The target is a bacterial DUF2384 domain-containing protein, and the sequence used here may be just one domain of it. Its site is a mostly helical surface that mixes hydrophobic and charged side chains.

Target sequence: MDFNPHIMRDIFDKAAALHNGDKDKASEWMTSPNADFNGYAPLNICKPYEGAVKVDQYLTHKLAQKNNR

The binder is a nanobody, numbered sequentially along its chain and not by an antibody scheme.

Starting binder: EVQLLESGGGLVQPGGSLRLSCAASGRTDSIYLMGWFRQAPGKGREFVATILTFVDEAYYGDSVKGRFTISRDNSKNTAYLQMNSLRAEDTAVYYCAAATTVRGKVSRPSGYNYWGQGTQVTVSS

Here is the predicted structure of the unmutated complex.
């Protein structure tokens, strides 16, 4: 059960961007139960590659919303 | 199952250095956090440092930032804690800890489900 290193770096960087560059908040977000992921931590969703793609897409959408106001 | 084996503890003078090692064995592919906590007599466990294995991001407790460095050797499933500029208040038993499930903040002991037996670090003149 190996994380794909390139998509995981992208995911973590996006999580940090969503939290204004705060790495501690990004880590907390990745490891905390999240209602948008049925109560799972986003990191747990990322274990299979297909899950990592879903988390990446979620973050891309959230960042677009943040930028569009 | 995951087993953790610490080494490198000992007696050192103030201002000195030590390097702790933690070797993980067993089902190590599922380790997502690997790090260190410490406990001085009569005190609770204090977060020292940890690494998120999926991205190699390091996190440090405020009392050790700038003095301690955590690193990992992926091929050996080993984490290292380089402790520089040691002070008397660093005296403690140091525990390696690993998480195979992720919950909560990386600094909370309750998020770690495997623990080593501990290695004593004593900083004394």
């Amino acid at each position: 059960m190996d994380f794909n290193p390139h998509i995981m770096r992208d995911i973590f960087d996006k999580a940090a961007a969503l939290h204004n560059g705060d790495k501690d908040k990004a880590s907390e977000w990745m490891t905390s139960p999240n209602a948008d992921f049925n109560g799972y931590a986003p990191l747990n969703i990322c274990k299979p590659y297909e899950g990592a793609v879903k988390v990446d897409q979620y973050l891309t959408h959230k960042l677009a919303q943040k930028n569009n106001r | 199952e995951v087993q953790l084996l610490e080494s490198g503890g000992g007696l050192v003078q103030p201002g000195g250095s030590l390097r702790l090692s933690c070797a993980a064995s067993g089902r190590t592919d599922s380790i997502y956090l690997m790090g260190w906590f410490r406990q001085a007599p009569g005190k609770g466990r204090e977060f020292v440092a940890t690494i998120l294995t999926f991205v190699d991001e390091a996190y440090y407790g405020d009392s050790v930032k700038g003095r301690f460095t955590i690193s990992r050797d992926n091929s050996k499933n080993t984490a290292y804690l380089q402790m520089n500029s040691l002070r008397a208040e660093d005296t403690a038993v140091y525990y390696c800890a690993a998480a195979t499930t992720v919950r909560g903040k990386v600094s909370r002991p309750s998020g770690y489900n495997y623990w080593g037996q501990g290695t004593q670090v004593t900083v004394s003149s």

All structures and binding outcomes here are computer predictions, not measurements. Each mutant is made from and compared with the template, meaning the best design so far, and every swap is in the binder.

Phe54, in CDR2, sits among the target's Phe3, Met8, Phe12, Met30 and Leu43. Would Phe54→Leu likely compromise the binder's hold?

Result: Yes, the predicted hold weakens. The mutant cannot be placed reliably on the target. Leucine is still hydrophobic, but probably too small to fill this pocket as the ring does.

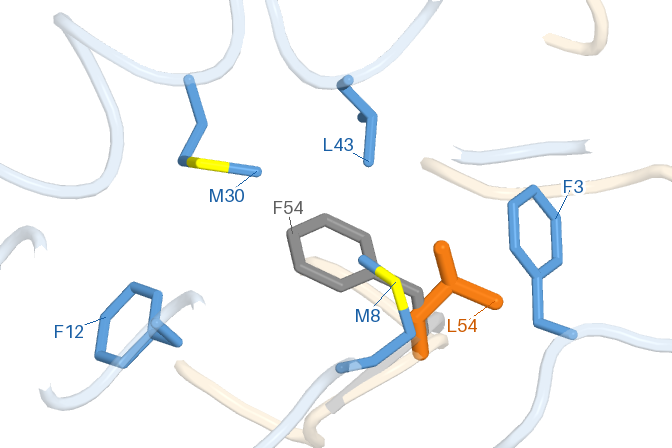
Phe54→Leu among target Phe3, Met8, Phe12, Met30 and Leu43, with the old side chain gray, the new one orange and target residues blue. These views use one predicted model apiece and draw its polar contacts as dashes; the discussion ignores those that don't recur across predictions.

Val102, in CDR3, rests against target Thr31 and Leu43. Is Val102→His predicted to improve on the template?

Result: No, the two are roughly equal. Histidine only grazes Thr31, so valine's packing appears dispensable in this setting.

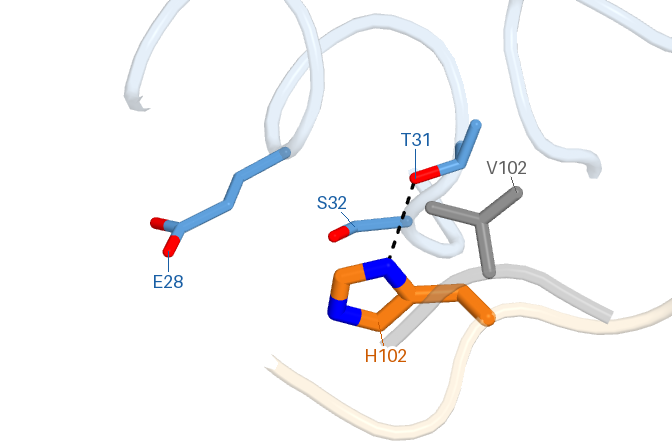
Val102→His near target Glu28, Thr31 and Ser32, with the old binder laid onto the new pose.

Glu57, in CDR2, forms salt bridges with target Arg9 and Lys23 and lies against Phe12 and Lys23. Weaker or stronger: the predicted binding with Glu57→Tyr?

Result: Weaker. No dependable pose emerges. Tyrosine offers a ring for packing, but it lacks the negative charge that likely anchors this position between two basic residues.

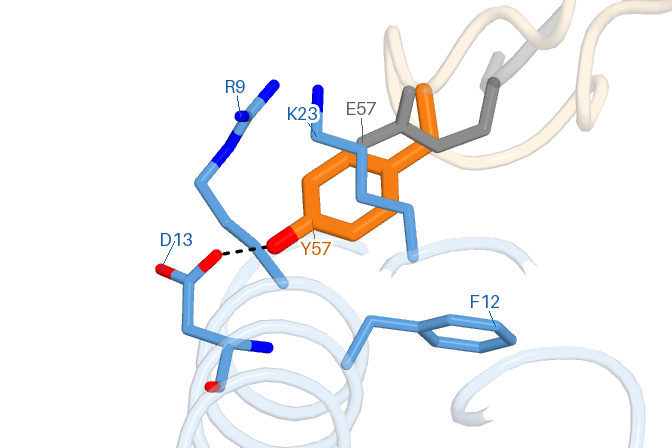
Glu57→Tyr beside target Arg9, Phe12, Asp13 and Lys23.

Leu52, in CDR2, leans on target Phe12. Is the Leu52→Met mutant predicted to be a stronger or weaker binder than the template?

Result: Neither, it is about on par. Methionine meets Phe12 too, suggesting that a flexible hydrophobic chain of similar size can do the same job.

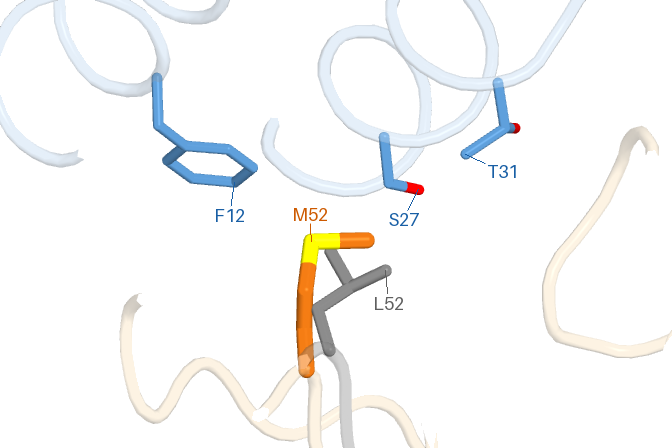
Leu52→Met with target Phe12, Ser27 and Thr31.

Arg103, in CDR3, only brushes target Thr31. Does Arg103→Gln improve the modelled fit at the interface?

Result: No, predicted binding is essentially unchanged. Glutamine makes the same glancing contact, so the arginine's charge seems to contribute little.

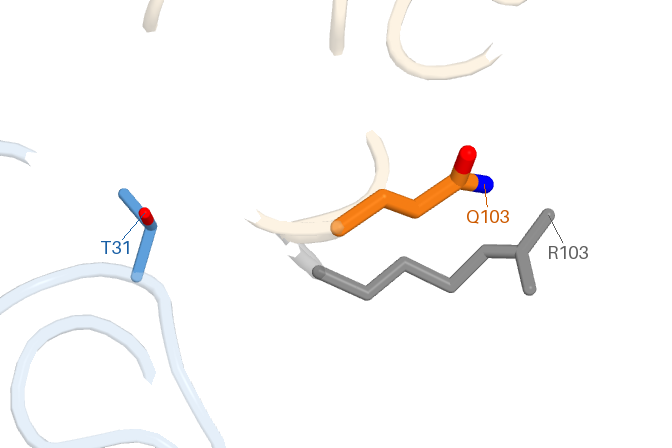
Arg103→Gln near target Thr31.

Leu52 still lies against target Phe12. Which word suits the predicted binding of Leu52→Ile, stronger or weaker?

Result: Weaker. The mutant's position on the target becomes uncertain. Isoleucine matches leucine in size but branches right next to the backbone, unlike leucine or methionine, so shape is the likely problem.

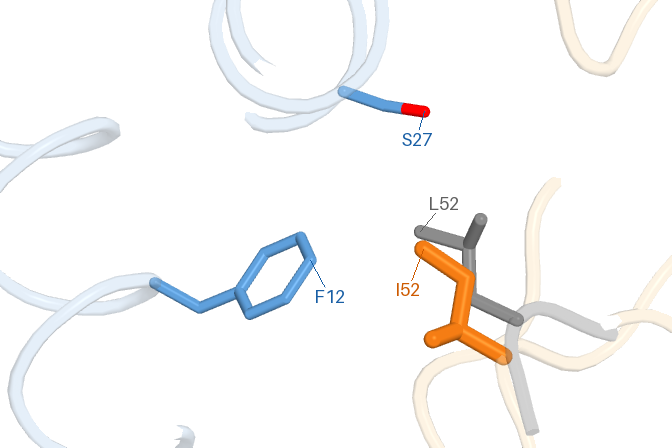
Leu52→Ile beside target Phe12 and Ser27.

Glu57 pairs with target Arg9 and Lys23 and also touches Phe12. Would Glu57→Met likely compromise the hold?

Result: Yes, it is predicted to loosen. Again there is no trustworthy pose. Methionine is slender and flexible, so the setback it shares with tyrosine points to the missing carboxylate more than to bulk.

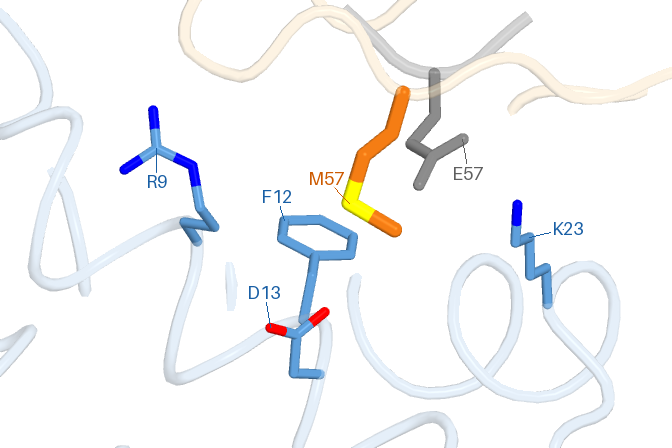
Glu57→Met with target Arg9, Phe12, Asp13 and Lys23.

Tyr59, in CDR2, lies across target Lys23, Asp24 and Ser27. Is Tyr59→Leu predicted to be an improvement?

Result: Yes, and this mutant becomes the template. Leucine keeps only the Lys23 contact, while binder Glu57 gains packing against target Arg9. The smaller side chain may let the neighboring charged residues settle together more closely.

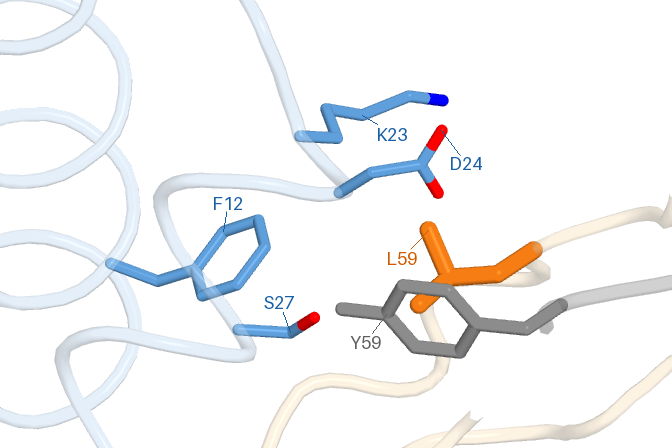
Tyr59→Leu near target Phe12, Lys23, Asp24 and Ser27.

Asp29, in CDR1, was near target Asp2, a like charge, in the starting design and now just grazes Met1. Weaker or stronger: the predicted binding with Asp29→Gly?

Result: Neither. Glycine makes only a faint contact with Asp2. Removing the charge brings no clear gain, probably because this position is peripheral.

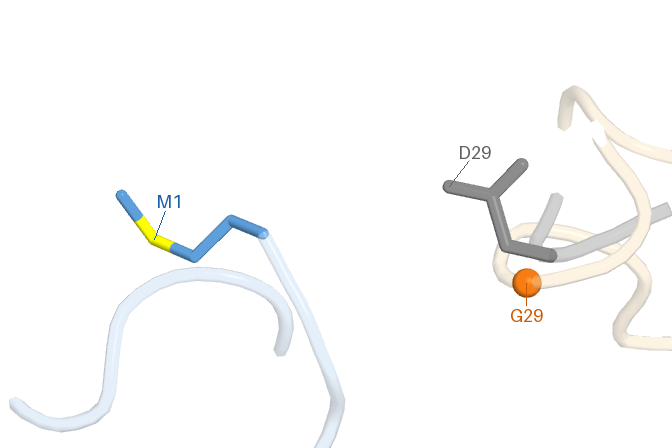
Asp29→Gly near target Met1.

In the current template, Glu57 lies against target Arg9 and Phe12 and keeps its salt bridges to Arg9 and Lys23. Is Glu57→Lys expected to give a stronger or weaker binder?

Result: Much weaker, by the prediction. No reliable pose is found. Beyond forfeiting the salt bridges, lysine would put a positive charge between positive partners, which plausibly explains why it costs more than the neutral swaps.

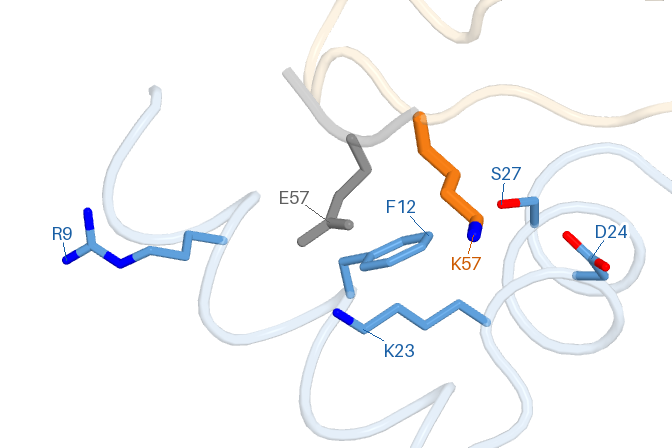
Glu57→Lys with target Arg9, Phe12, Lys23, Asp24 and Ser27.

Asp29 grazes target Met1, and Ala58, in CDR2, grazes Lys23. Val55, also in CDR2, contacts target Met8, Arg9 and Phe12, with a backbone hydrogen bond to Arg9. Does Asp29→Pro + Val55→Ala + Ala58→Leu improve the modelled fit?

Result: No, predicted binding worsens. Pro29 and Leu58 make no lasting contact. Ala55 retains the hydrogen bond and touches Phe12, but no longer packs against Met8 or Arg9. That loss is a plausible cause, though the swaps cannot be judged separately.

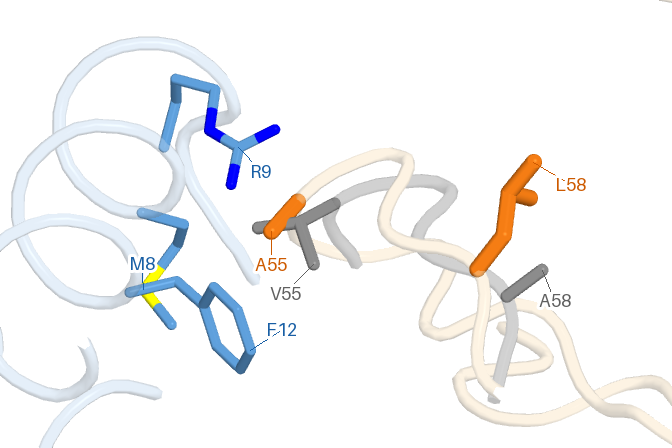
Val55→Ala and Ala58→Leu near target Met8, Arg9 and Phe12.

Val106, in CDR3, lightly touches target Ser27 and Thr31. Which word suits the predicted binding of Val106→Leu, stronger or weaker?

Result: Neither, it is about equal. Leu106 settles against Ser27. Binder Leu59 trades target Lys23 for Ser27, and binder Glu57 loses its packing against Arg9, so gains and losses may cancel.

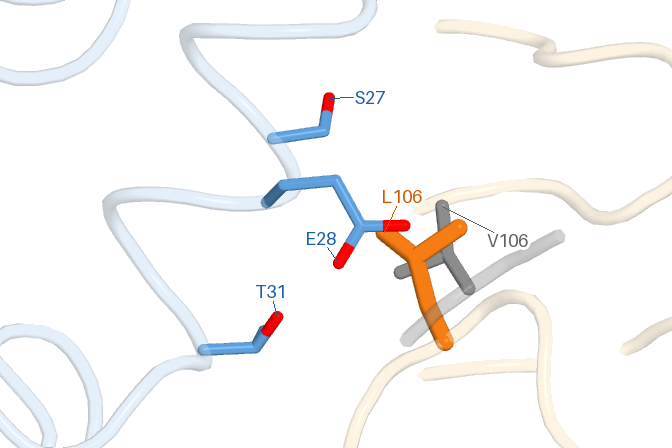
Val106→Leu beside target Ser27, Glu28 and Thr31.

Arg103 has no consistent contact with the target in this template. Would Arg103→Thr likely compromise the hold?

Result: Unlikely; the hold is predicted to tighten, and this mutant becomes the template. Threonine merely brushes target Thr31, and binder Lys105 loses a salt bridge to target Glu28, so the contacts do not explain the gain. Since glutamine made no difference on an earlier template, an effect of threonine on loop shape seems more plausible than simple charge removal.

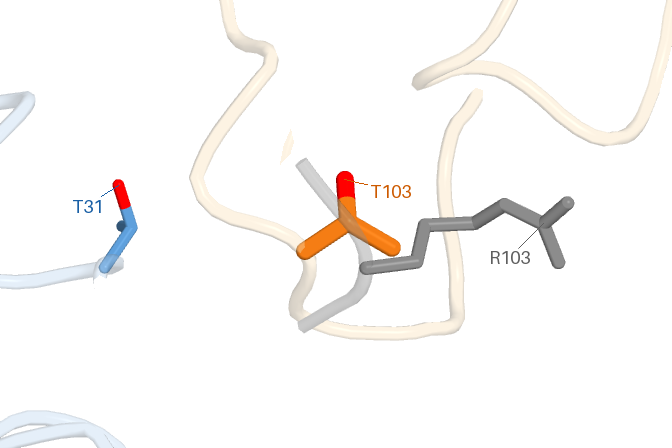
Arg103→Thr near target Thr31.

Leu52 now touches target Phe12 and Ser27, while Phe54 touches Phe3, Met8, Met30 and Leu43. Val55 lies against target Met8, Arg9 and Phe12 and has its backbone hydrogen bond to Arg9. Is Leu52→Ser + Phe54→Ser + Val55→Thr predicted to be an improvement?

Result: No, it is a large step backward. The binder has no well-defined placement. Small hydroxyl-bearing side chains probably cannot cover the target's hydrophobic patch, although no single swap can be assigned the blame.

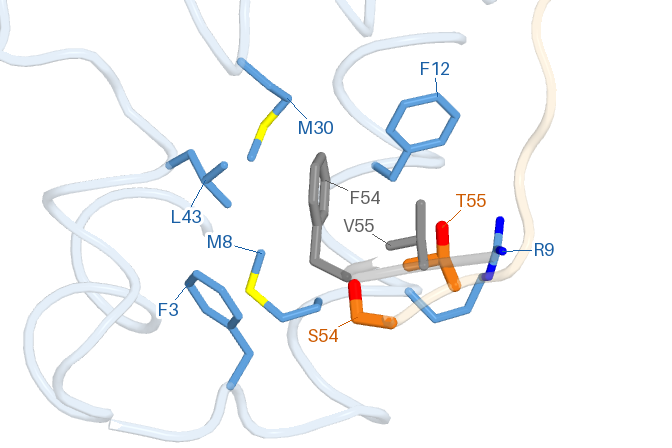
Phe54→Ser and Val55→Thr with target Phe3, Met8, Arg9, Phe12, Met30 and Leu43, the mutant laid onto the template's pose.

Leu52 rests on target Phe12 and Ser27, Phe54 occupies the hydrophobic pocket, and Ala58 makes a backbone hydrogen bond to target Lys23. Weaker or stronger: the predicted binding with Leu52→Val + Phe54→Trp + Ala58→Pro?

Result: Weaker. Trp54 reaches target Phe3, Met8, Phe12, Met30 and Leu43, but Val52 only skims Ser27 and Pro58 loses the hydrogen bond. Binder Val102 leaves target Leu43 and Asn44, while binder Val106 picks up Glu28. Valine branches like the unfavorable isoleucine, and proline constrains the backbone, so either could be responsible. Tryptophan's own effect remains unknown.

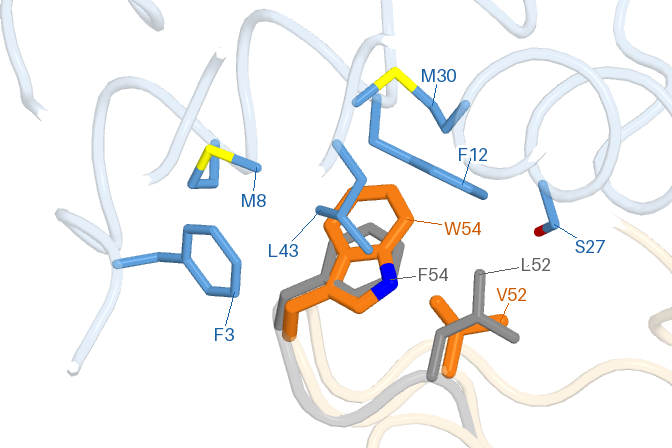
Phe54→Trp and Leu52→Val among target Phe3, Met8, Phe12, Ser27, Met30 and Leu43.

In this template, Val102 nestles against target Thr31, Leu43 and Asn44. Is Val102→His predicted to make a stronger or weaker binder in this setting?

Result: Weaker. Histidine hydrogen-bonds to the backbone of Thr31 and lies along Thr31, Ser32 and Pro33, leaving Leu43 and Asn44. The same swap was neutral earlier; valine may now be better seated and so cost more to replace.

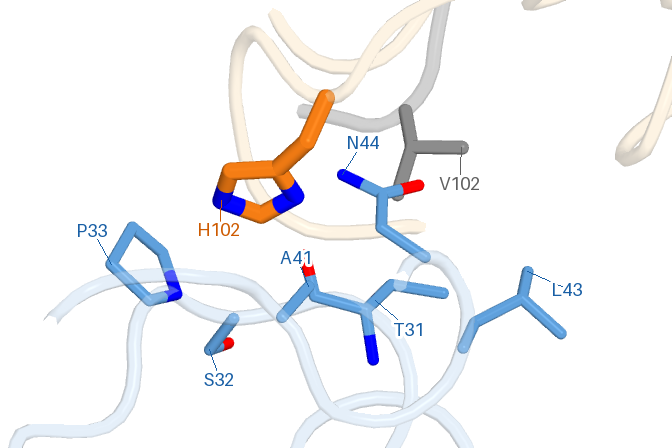
Val102→His with target Thr31, Ser32, Pro33, Ala41, Leu43 and Asn44.

Tyr32, in CDR1, lies against target Thr31 and Leu43. Does Tyr32→Lys improve the modelled fit?

Result: No, predicted binding worsens. Lysine keeps Leu43 and hydrogen-bonds to Asn44, but loses Thr31, and binder Val102 loses its own contact with Asn44. An exposed hydrogen bond probably does not repay the lost ring packing.

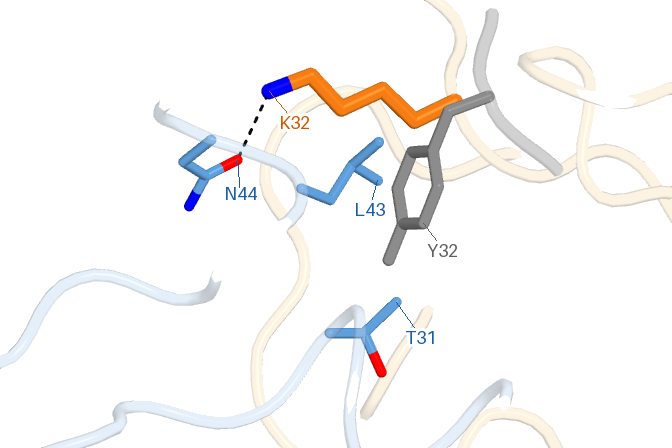
Tyr32→Lys beside target Thr31, Leu43 and Asn44.

Val55 contacts target Met8, Arg9 and Phe12, with its backbone bonded to Arg9. Which word suits the predicted binding of Val55→Ile, stronger or weaker?

Result: Neither, it is about equal. Isoleucine preserves all of these contacts, so the extra carbon seems tolerated without helping. Elsewhere, binder Ser107 gains a hydrogen bond to target Glu28, but binder Asp62 approaches the like-charged target Asp24. Binder Leu52 and Leu59 also lose target Ser27 and Asp24, respectively.

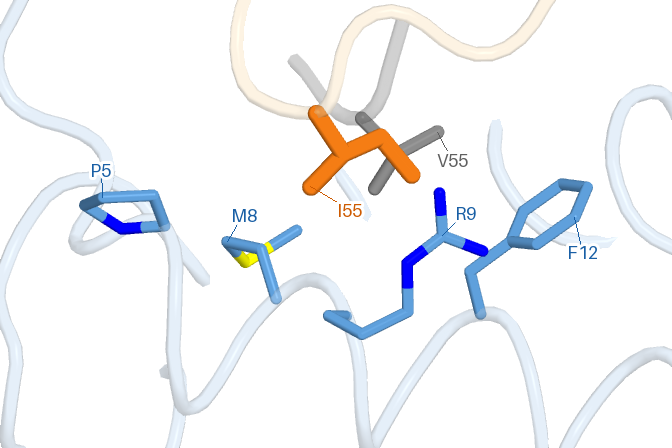
Val55→Ile near target Pro5, Met8, Arg9 and Phe12.

In CDR3, Thr101 has no lasting target contact, Val102 touches target Thr31, Leu43 and Asn44, and Val106 touches Thr31. Would Thr101→Val + Val102→His + Val106→Arg likely compromise the hold?

Result: Unlikely; the predicted hold tightens greatly, and this mutant becomes the template. The pose shifts. Arg106 lies against target Asp24, forming a salt bridge and a backbone hydrogen bond with it. His102 rests on target Glu28, while Val101 stays out of steady contact. Binder Phe54 regains target Phe12, and binder Asp56 adds a backbone hydrogen bond to Arg9. Binder Tyr32, Leu52 and Val55 give up target Leu43, Ser27 and Met8, respectively.

Pairing arginine with the acidic Asp24 is an appealing explanation, since leucine at 106 changed little and His102 alone never helped. However, neither Arg106 nor Val101 is tested alone, so the credit belongs to the combination.

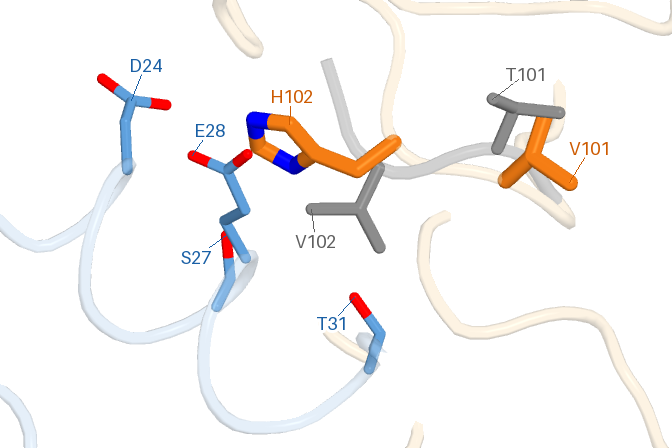
Val102→His and Thr101→Val near target Asp24, Ser27, Glu28 and Thr31, with the old binder laid onto the new pose.

That mutant is the best design overall, carrying Tyr59→Leu + Thr101→Val + Val102→His + Arg103→Thr + Val106→Arg. It is predicted to bind far better than the starting design, and its interface is modelled with confidence.

Final binder: EVQLLESGGGLVQPGGSLRLSCAASGRTDSIYLMGWFRQAPGKGREFVATILTFVDEALYGDSVKGRFTISRDNSKNTAYLQMNSLRAEDTAVYYCAAATVHTGKRSRPSGYNYWGQGTQVTVSS

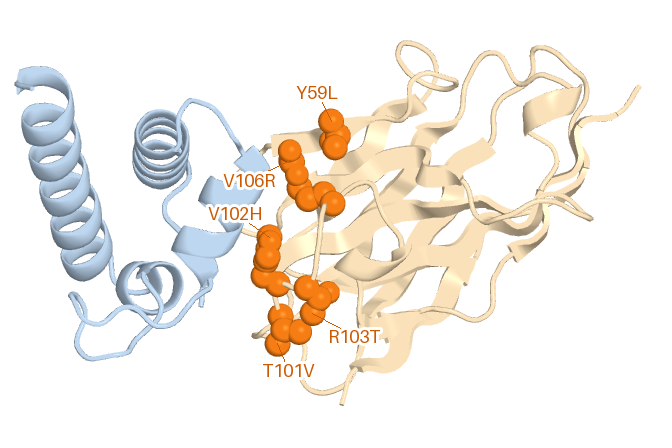
The whole final complex, with the target pale blue, the binder pale orange and the side chains that differ from the start as orange spheres.

Against this target, the predictions favor a hydrophobic CDR2 core flanked by matched charges. Binder position 54 suits phenylalanine, which fills the pocket of target Phe3, Met8, Phe12, Met30 and Leu43. Position 52 takes leucine or methionine against target Phe12, and position 55 takes valine or isoleucine against target Arg9 and Phe12. Position 57 calls for the negative charge of glutamate between target Arg9 and Lys23. At the edges, tyrosine is preferred to lysine at 32, leucine to tyrosine at 59, and threonine to arginine at 103. In CDR3, the favored arrangement puts Arg106 and Lys105 against target Asp24 and His102 against target Glu28, with Val101 as part of the set.

The predictions argue against shrinking Phe54, branching next to the backbone at 52, making the hydrophobic core polar, or introducing His102 on its own. They also disfavor the neutral replacements tried for Glu57 and, most strongly, a positive charge in its place.